# A nanobody against the C-terminal strand and helix of a HAD hydrolase

The surface covered by the nanobody lay near the C-terminus of a Solobacterium HAD hydrolase of the TIGR02254 family. There an exposed strand ran beside a helix bearing both aliphatic and charged side chains. All structures and effects on binding were computed, and none was measured.

Target sequence: MIKTILWDIDGTILDFHSSAENSLKNTFKKFGYGEITDELLHMYEGINDVYWRKLEKGEITKEKLLVERFVEFFRKIGIENARAKEFNQAYLNGLLDTIVFMPEAYETVKKLHLKYKQYIVTNGVKQLQHKKISKAKIEEFFDDIFISDEIGYEKPQIEFFNHVFDRIEPQNRDEVIIIGDSLTSDIAGGIRAGIHTCWYHPSNEENHSDIKPECTVTSHLAFQELLKQL

Starting nanobody: QLQLVESGGGLVQAGGSMRLSCAASGTGTILIMGWHRQAPGKQRELVARIKGTTTNYDDSVKGRFTISRDNTKNTVYLQMNSLKVEDTAVYYCAAVGEVRPGGQIYVTEYWGQGTQVTVSS

In silico complex, binder last:
């Protein structure tokens, strides 16, 4: 019987894609770099994904990642003398301008906190994640918040989860479920930690990876129904 | 996979009645069926939901709309009475279904294409 839920935030509770798109567009305008087209947005997203995957593997520091993704992006699109460090700072601040929930996410975390212990587990930037959670007004639905920047380890690294379990002390790991949108972070981490895994995958596209979640849901309503089955 | 097909929409005068139908076909266990609607310029909102014999209604339609399910046909109905102009919207059938291929558990929300309901004064 599940008693504890570990929640990813970006892409699971909060619509990070909308926040990221809005911030990238506005920061381009602020720096005079022009208009972000859908093609440029997809190019940036591809570059950003590669850097975050390197971070998950321990191949780059977060400080380097945050700037180098923009250095590569600006080089590929031909922006000379770009101010990547200043751009990143403005971009991160801009992510706070658009705080949008994934469909039914607010109602779900509010409803479930009455029955389950709930924790946020995120690979985000320390101050940014605290500000996002505060602006979303969801702190009261969680028993604690675990941010990789504060811990010094990233999902899917077992050290991240060891820190979490030292603090929450579950009676049995089979009472714990992680829900998240990232196969390489949330699901791989949950498998390594020996807990139940639920892939939040609203697009419902086929899983082409070797990472096999125990459960997959396409909505928060579906997750609520899944919990009744476990 | 489940496929949902709505029928029964159209034009109706205020105060009138209309019955929407949604047939589900495909594989898996249907856990929940329901109706949502989206008026022009507004977000999609829940209208009614049925799980087993338990029903749930939005406050704006309580007492006027009735959701029911024919388990032998995997079909959900929305009986809409005392229709108002503000009920004008595209109505979407929705279902939550479960399948267990290879021991993995999938719980998926499925949507129909929508059917227009127009209530004229």
């Amino acid at each position: 019987m599940i008693k504890t839920i570990l929640w990813d935030i970006d892409g699971t509770i909060l619509d990070f894609h909308s926040s990221a798109e809005n911030s990238l567009k506005n920061t381009f305008k602020k720096f005079g770099y022009g208009e972000i087209t859908d093609e440029l947005l997809h190019m940036y997203e591809g570059i950003n994904d590669v850097y975050w995957r390197k971070l998950e593997k321990g191949e780059i520091t977060k400080e380097k990642l945050l700037v180098e993704r923009f250095v590569e992006f600006f080089r590929k699109i031909g922006i000379e003398n770009a101010r990547a460090k200043e751009f990143n700072q403005a971009y991160l601040n801009g992510l706070l301008d658009t705080i949008v929930f994934m469909p039914e996410a607010y109602e779900t975390v509010k409803k479930l906190h009455l029955k389950y212990k709930q924790y946020i587990v995120t690979n985000g930037v320390k101050q940014l994640q605290h500000k996002k959670i505060s602006k979303a007004k969801i702190e009261e639905f969680f028993d604690d918040i675990f941010i990789s920047d504060e811990i010094g380890y990233e999902k899917p690294q077992i050290e991240f989860f060891n820190h979490v379990f030292d603090r929450i002390e579950p009676q049995n790991r089979d009472e714990v479920i992680i829900i998240g949108d990232s196969l390489t972070s949330d699901i791989a981490g949950g498998i390594r930690a020996g807990i139940h895994t639920c892939w939040y995958h609203p697009s419902n596209e086929e899983n082409h990876s070797d990472i096999k979640p125990e459960c997959t849901v396409t909505s928060h309503l579906a997750f609520q129904e899944l919990l009744k089955q476990l | 996979q489940l496929q949902l097909v709505e029928s029964g929409g159209g034009l109706v005068q205020a105060g009138g009645s209309m019955r929407l139908s949604c047939a589900a076909s495909g594989t898996g266990t249907i856990l929940i069926m329901g109706w949502h609607r989206q008026a022009p310029g507004k977000q999609r909102e829940l209208v009614a939901r049925i799980k087993g014999t338990t029903t749930n209604y939005d406050d704006s339609v309580k007492g006027r709309f009735t959701i029911s399910r024919d388990n032998t046909k995997n079909t959900v109905y929305l009986q809409m009475n005392s229709l108002k102009v503000e009920d004008t919207a595209v109505y979407y059938c929705a279902a939550v279904g479960e399948v267990r291929p290879g021991g993995q558990i999938y719980v998926t929300e499925y949507w129909g294409q929508g059917t227009q309901v127009t209530v004229s004064s």

Numbering is sequential along each chain. Residues above 200 belong to the target, and the others to the nanobody unless stated otherwise.

In the starting model, CDR3 paired with the strand through backbone hydrogen bonds from Ile105 and Val107, whose side chains reached the helix. Ile32 of CDR1 and Val96 of CDR3 also rested on that helix. In CDR2, Lys51 formed a salt bridge with Glu225, and Arg49 another with target Glu104.

## The strand edge and its neighbouring helix

The first step mutated lysine 51 to glutamate, arginine 100 to leucine and valine 107 to tryptophan, and the predicted effect was strongly negative. Lys51 had paired with Glu225, Arg100 had grazed Gln229, and Val107 had sat against Ala222 and Leu226. Tryptophan may have been too bulky there, but the variant could not be placed reliably, leaving the cause uncertain.

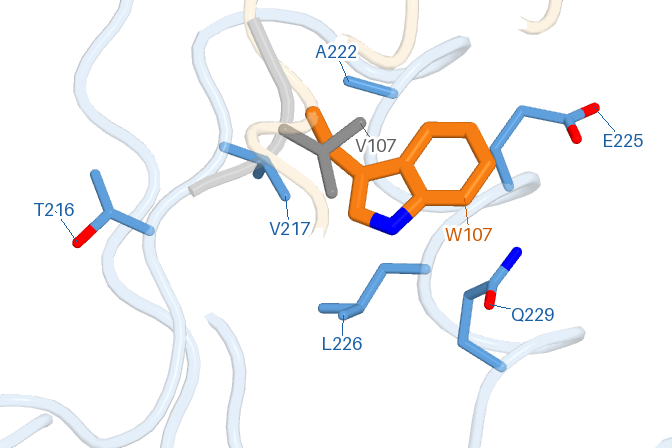
Valine 107 to tryptophan, overlaid on the earlier pose near Ala222 and Leu226, with the old side chain gray, the new orange and target residues blue. Here and below, any dashes link polar atoms that lie close in one sampled model; some don't hold up in repeat predictions, and the text doesn't count them.

Lysine 51 to glutamate with glutamate 109 to tyrosine was predicted to diminish binding. Residue 51 lost steady contact with the target. Tyr109 lay against Leu221 and Ala222 but gave up hydrogen bonds to Thr218 and Ser219, and the backbone bond between Val107 and Thr218 also disappeared, suggesting a loosened strand pairing.

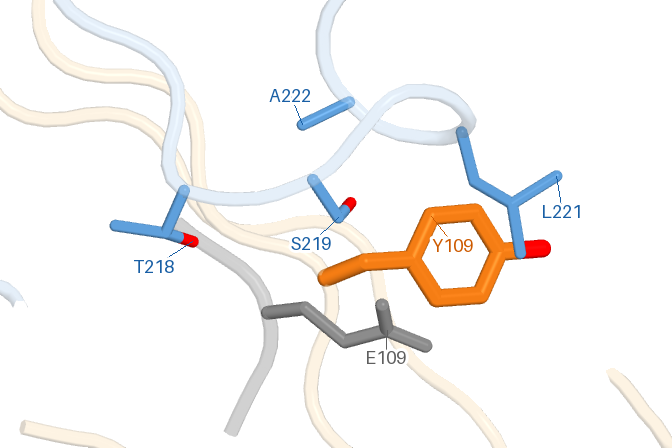
Glutamate 109 to tyrosine beside Thr218, Ser219, Leu221 and Ala222.

Threonine 53 to glycine, valine 96 to leucine and tyrosine 106 to glutamate together were far inferior by the score. Thr53 had made no lasting contact, whereas Val96 had touched Leu221 and Glu225, and Tyr106 had covered Thr216. No dependable complex emerged to separate their effects, and the starting design was retained.

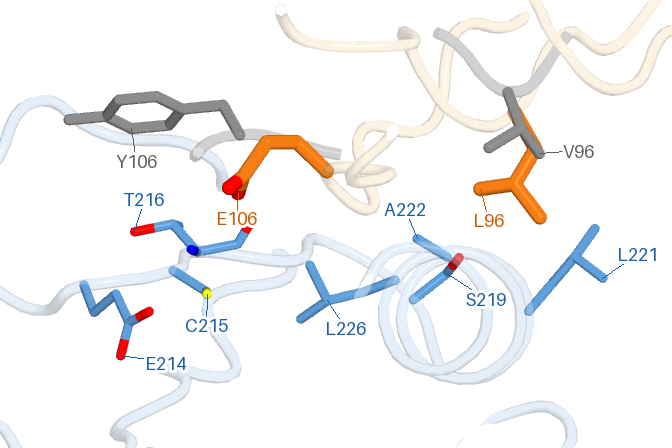
Valine 96 to leucine and tyrosine 106 to glutamate, overlaid on the earlier pose near Leu221 and Thr216.

Glutamine 104 to arginine with valine 107 to isoleucine was predicted to boost binding. Where glutamine had only brushed the loop before the strand, Arg104 hydrogen-bonded to the backbone of Lys212 and Pro213. Ile107 preserved the strand pairing and, with one more carbon, also reached Glu225. Glu98 and Arg100 gained hydrogen bonds to Gln229. Either mutation could have been responsible, and both were carried forward.

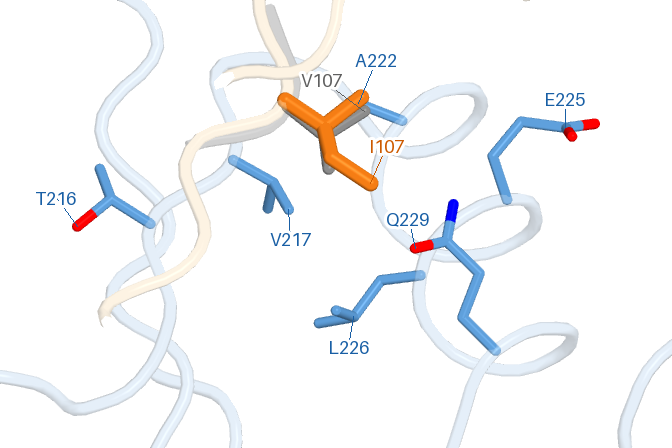
Valine 107 to isoleucine among Thr216, Ala222, Glu225 and Leu226.

## The charged face of the helix and the polar rim

The next step changed lysine 51 to arginine, threonine 54 to aspartate and asparagine 56 to glutamate, with a positive predicted effect. Arg51 kept the salt bridge to Glu225 and added packing against Lys228, despite their like charges. Positions 54 and 56 made no steady contact before or after, so any contribution from them was presumably indirect. This triple CDR2 variant became the best design so far.

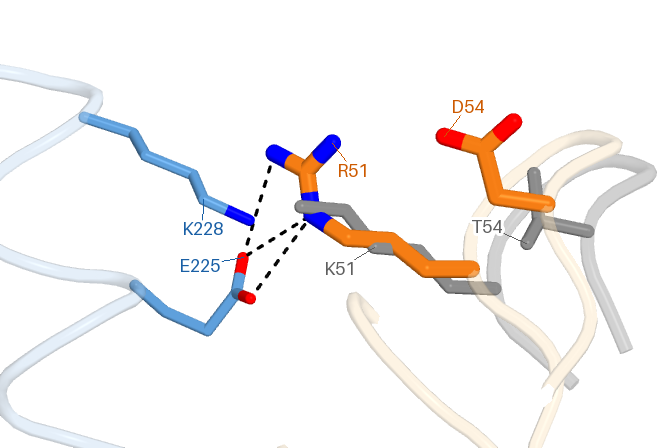
Lysine 51 to arginine and threonine 54 to aspartate, with Glu225 and Lys228.

Mutating glutamate 98 to glutamine, tyrosine 106 to glutamine and threonine 108 to leucine was predicted to be deleterious. Gln98 still bonded to Gln229, but Gln106 and Leu108 scarcely reached Thr216 and Thr218, on which their predecessors had rested. Arg51 also lost its packing against Lys228. Thinner coverage of the strand was a plausible cause.

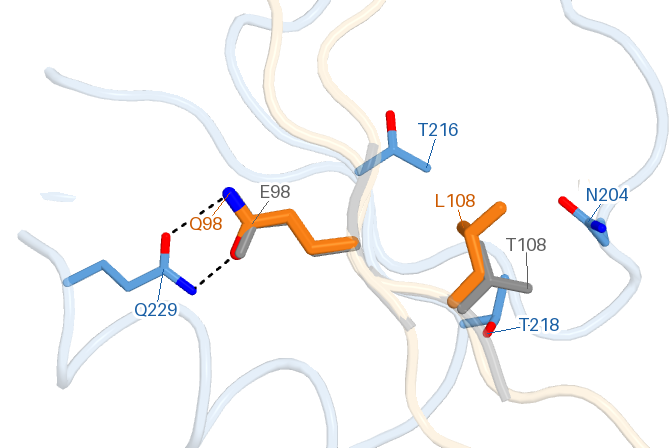
Threonine 108 to leucine and glutamate 98 to glutamine, with Asn204, Thr218 and Gln229.

A variant combining isoleucine 32 to tyrosine, arginine 51 to aspartate and arginine 104 to tryptophan was predicted to diminish binding sharply. Tyr32 touched Leu221 and Glu225, as isoleucine had, while Asp51 switched its salt bridge from Glu225 to Lys228. Trp104 lay along the loop without arginine's hydrogen bonds. Their loss, with that of the links from Arg49 to target Glu104 and Glu98 to Gln229, may have contributed.

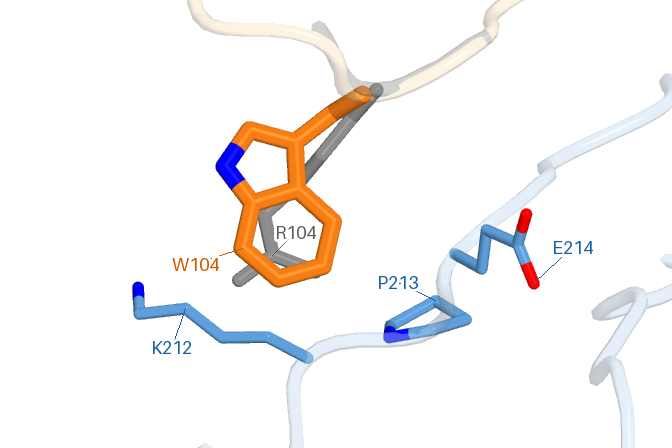
Arginine 104 to tryptophan beside Lys212, Pro213 and Glu214.

Arginine 51 to glutamate, tyrosine 106 to arginine and isoleucine 107 to valine were jointly predicted to be about neutral. Glu51 paired with Lys228, and Arg106 stayed on Thr216 while bonding to Asn204. However, Val107 no longer reached Glu225, and both hydrogen bonds to Gln229 vanished. Gains and losses perhaps cancelled, and the mutations were not kept.

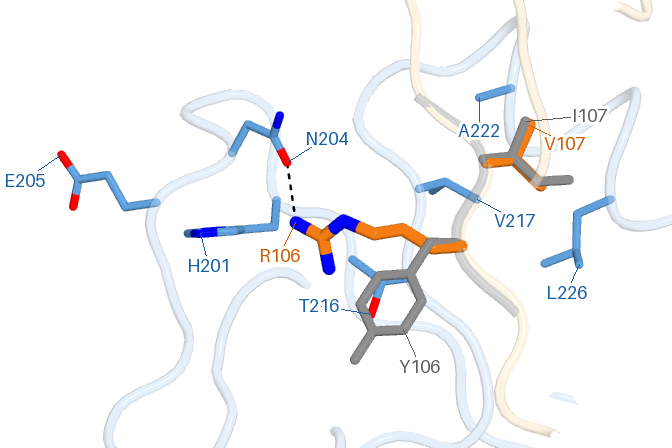
Isoleucine 107 to valine and tyrosine 106 to arginine, with Asn204, Thr216, Ala222 and Leu226.

For arginine 49 to asparagine, arginine 100 to glutamine and tyrosine 106 to leucine, the predicted effect was large and negative. The original residues had engaged target Glu104, Gln229 and Thr216, respectively. Shortening all three may have weakened several parts of the interface at once, although the modelled arrangement was too uncertain to show this.

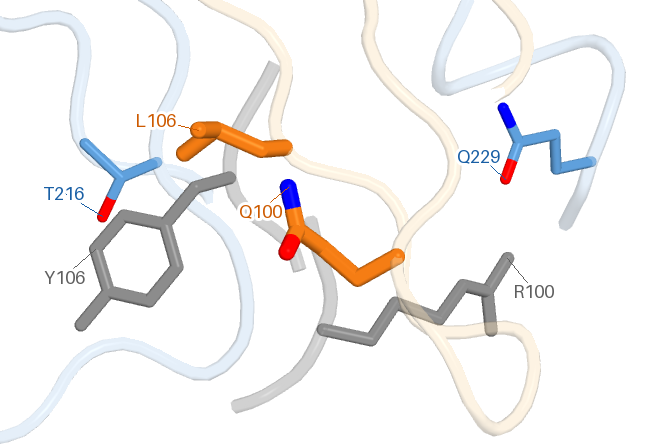
Tyrosine 106 to leucine and arginine 100 to glutamine, overlaid on the earlier pose near Thr216 and Gln229.

Arginine 51 to glutamate and tyrosine 106 to arginine recurred alongside glutamate 98 to leucine, and were roughly level by the score with the best design so far, which stood. Glu51 again bridged to Lys228 and Arg106 bonded to Asn204, while packing by Leu98 replaced the hydrogen bonds to Gln229. With Glu225 and Lys228 a turn apart, the helix apparently offered a partner for either charge at position 51.

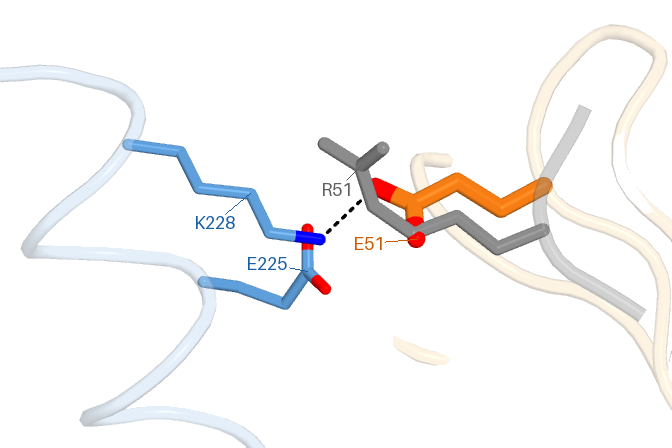
Arginine 51 to glutamate facing Glu225 and Lys228.

Isoleucine 32 to tyrosine with arginine 51 to histidine was predicted to be strongly deleterious. Histidine, shorter and mostly uncharged, only skimmed Glu225 and Lys228. Tyr32 retained the helix contacts, yet Arg49 lost target Glu104, as in the earlier Tyr32 variant. The ring may have disturbed its neighbours, though its effect was not isolated.

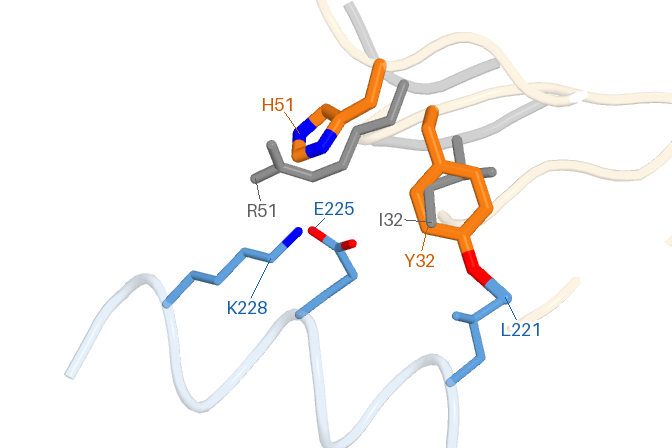
Isoleucine 32 to tyrosine and arginine 51 to histidine, with Leu221, Glu225 and Lys228.

## The aliphatic surface from Leu221 to Leu226

The step comprising arginine 49 to lysine, isoleucine 105 to glutamate and tyrosine 106 to phenylalanine was much inferior by the score, and gave no trustworthy binding geometry. The mutations facing target Glu104 and Thr216 were conservative. Ile105, however, had nestled against Cys215 and Leu226, where burying a carboxylate would probably be costly.

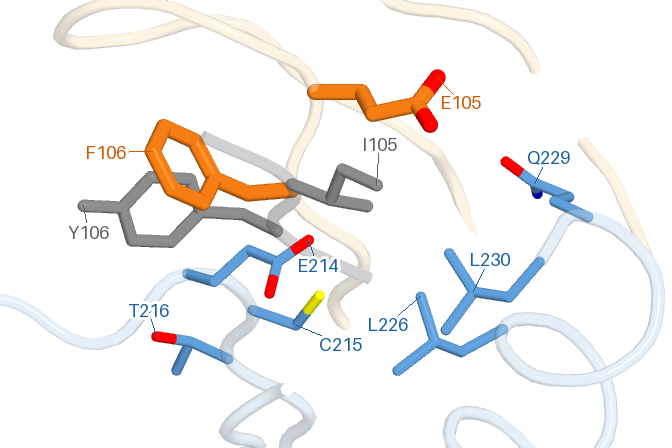
Isoleucine 105 to glutamate and tyrosine 106 to phenylalanine, overlaid on the earlier pose near Cys215, Thr216 and Leu226.

Mutating both isoleucine 32 and isoleucine 105 to tyrosine was predicted to diminish binding greatly. Large rings replaced the aliphatic groups that had met Leu221 and Glu225 at one site and Cys215 and Leu226 at the other. Crowding was possible at either, but the nanobody's position remained unresolved.

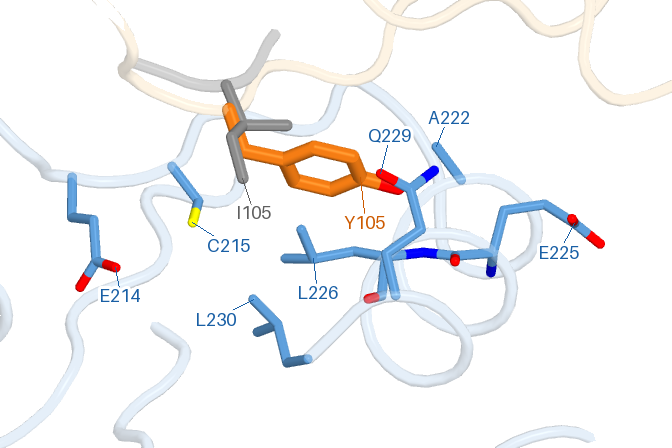
Isoleucine 105 to tyrosine, overlaid on the earlier pose near Cys215, Leu226 and Leu230.

Leucine 31 to phenylalanine, arginine 104 to tyrosine and isoleucine 107 to leucine had a strongly negative predicted effect. In CDR1, Phe31 added Gln229 to leucine's contact with Glu225, while Leu107 kept isoleucine's partners. Tyr104 lacked the hydrogen bonds to the loop backbone, those to Gln229 were lost, and Ile32 left Glu225. New bonds from Tyr106 to Asn204 and Thr108 to Thr218 apparently did not compensate.

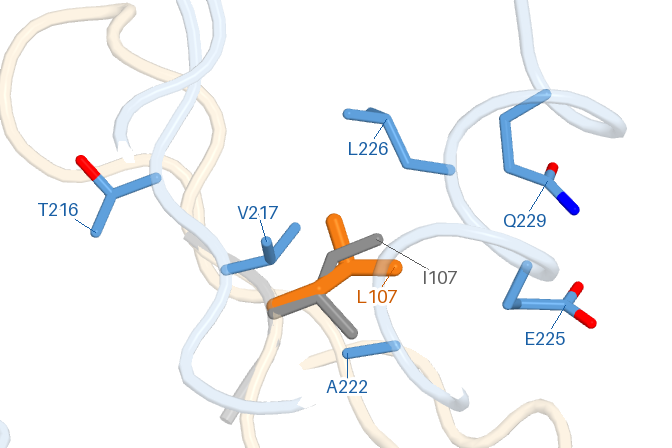
Isoleucine 107 to leucine among Thr216, Ala222, Glu225 and Leu226.

Arginine 100 to tyrosine, isoleucine 105 to serine and isoleucine 107 to valine were together predicted to be highly deleterious, and no reliable complex was obtained. Val107 and loss of the bond from Arg100 to Gln229 had both appeared in a neutral variant. Suspicion therefore fell on Ser105, probably too small and polar to cover Cys215 and Leu226.

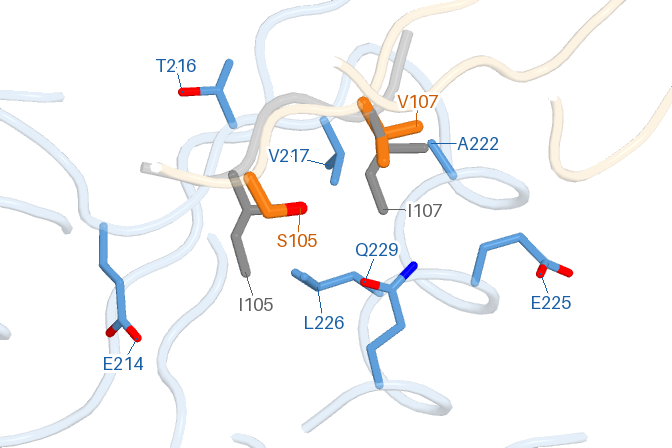
Isoleucine 107 to valine and isoleucine 105 to serine, overlaid on the earlier pose near Thr216, Ala222 and Leu226.

With isoleucine 32 to histidine, arginine 51 to threonine and isoleucine 107 to phenylalanine, the design was far inferior by the score. All three original residues had touched Glu225. Threonine could not form a salt bridge, and phenylalanine may have overfilled the space beside Ala222 and Leu226, but the model was too uncertain to apportion the loss.

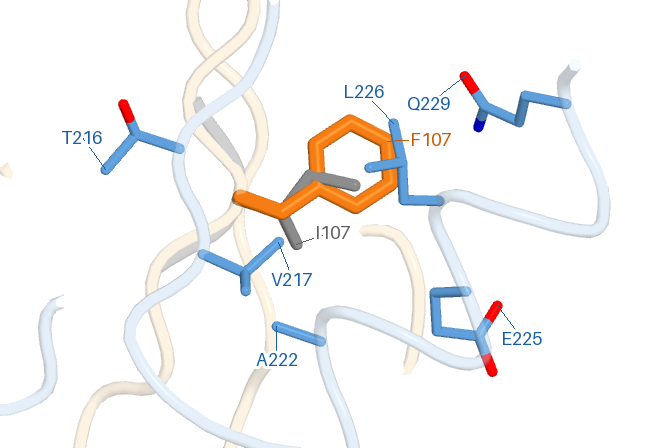
Isoleucine 107 to phenylalanine, overlaid on the earlier pose near Ala222, Glu225 and Leu226.

Isoleucine 32 to methionine, arginine 51 to glutamate and valine 96 to leucine were predicted to be beneficial, and were kept. Flexible Met32 maintained contact with Leu221 and Glu225, Glu51 paired with Lys228, and Leu96 extended beyond Leu221 to Ala222 and Glu225. Arg49 exchanged its salt bridge for packing on Leu221, and Leu31 left Glu225. Fuller coverage of the helix may explain the gain, although Leu96 had fared poorly alongside Gly53 and Glu106.

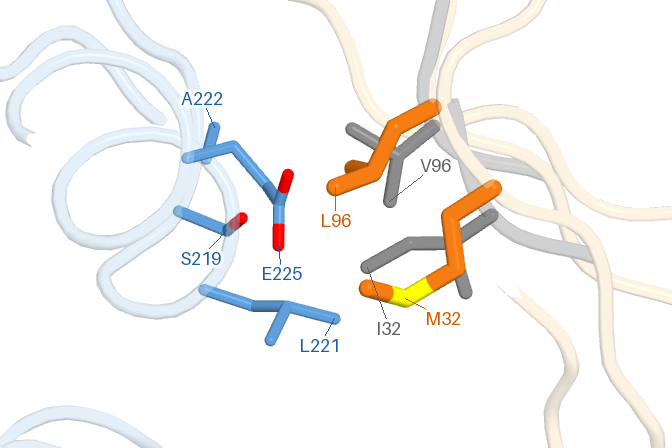
Valine 96 to leucine and isoleucine 32 to methionine, with Leu221, Ala222 and Glu225.

## The interface as a whole

That variant was the best overall, far superior to the start by the score and with a confidently modelled interface. It differed from the start by Met32, Glu51, Asp54, Glu56, Leu96, Arg104 and Ile107.

Final nanobody: QLQLVESGGGLVQAGGSMRLSCAASGTGTILMMGWHRQAPGKQRELVARIEGTDTEYDDSVKGRFTISRDNTKNTVYLQMNSLKVEDTAVYYCAALGEVRPGGRIYITEYWGQGTQVTVSS

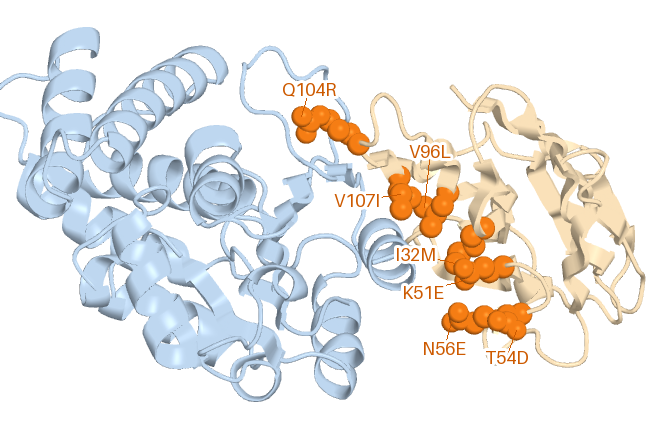
The final complex, with the target pale blue, the nanobody pale orange and side chains differing from the start as orange spheres.

Because mutations always came in groups, preferences at single positions remained inferences. The predictions favored a CDR3 paired with the target backbone from Glu214 to Thr218, presenting isoleucine at 105 and a β-branched aliphatic residue at 107 towards Leu226. Around this core they favored Arg104 as a hydrogen-bond donor to the loop, tyrosine or arginine at 106 over Thr216, Thr108 and Glu109 along Thr218 and Ser219, and polar partners for Gln229 at 98 and 100.

On the helix, the predictions favored nonaromatic hydrophobic residues at 32 and 96, and a long charged side chain at 51 able to reach Glu225 or Lys228. Arg49 was present in every improved design, although its salt bridge appeared dispensable. They disfavored combinations that placed aromatic rings at 32, 104, 105 or 107, put polar residues at 105, or loosened the contacts along the strand.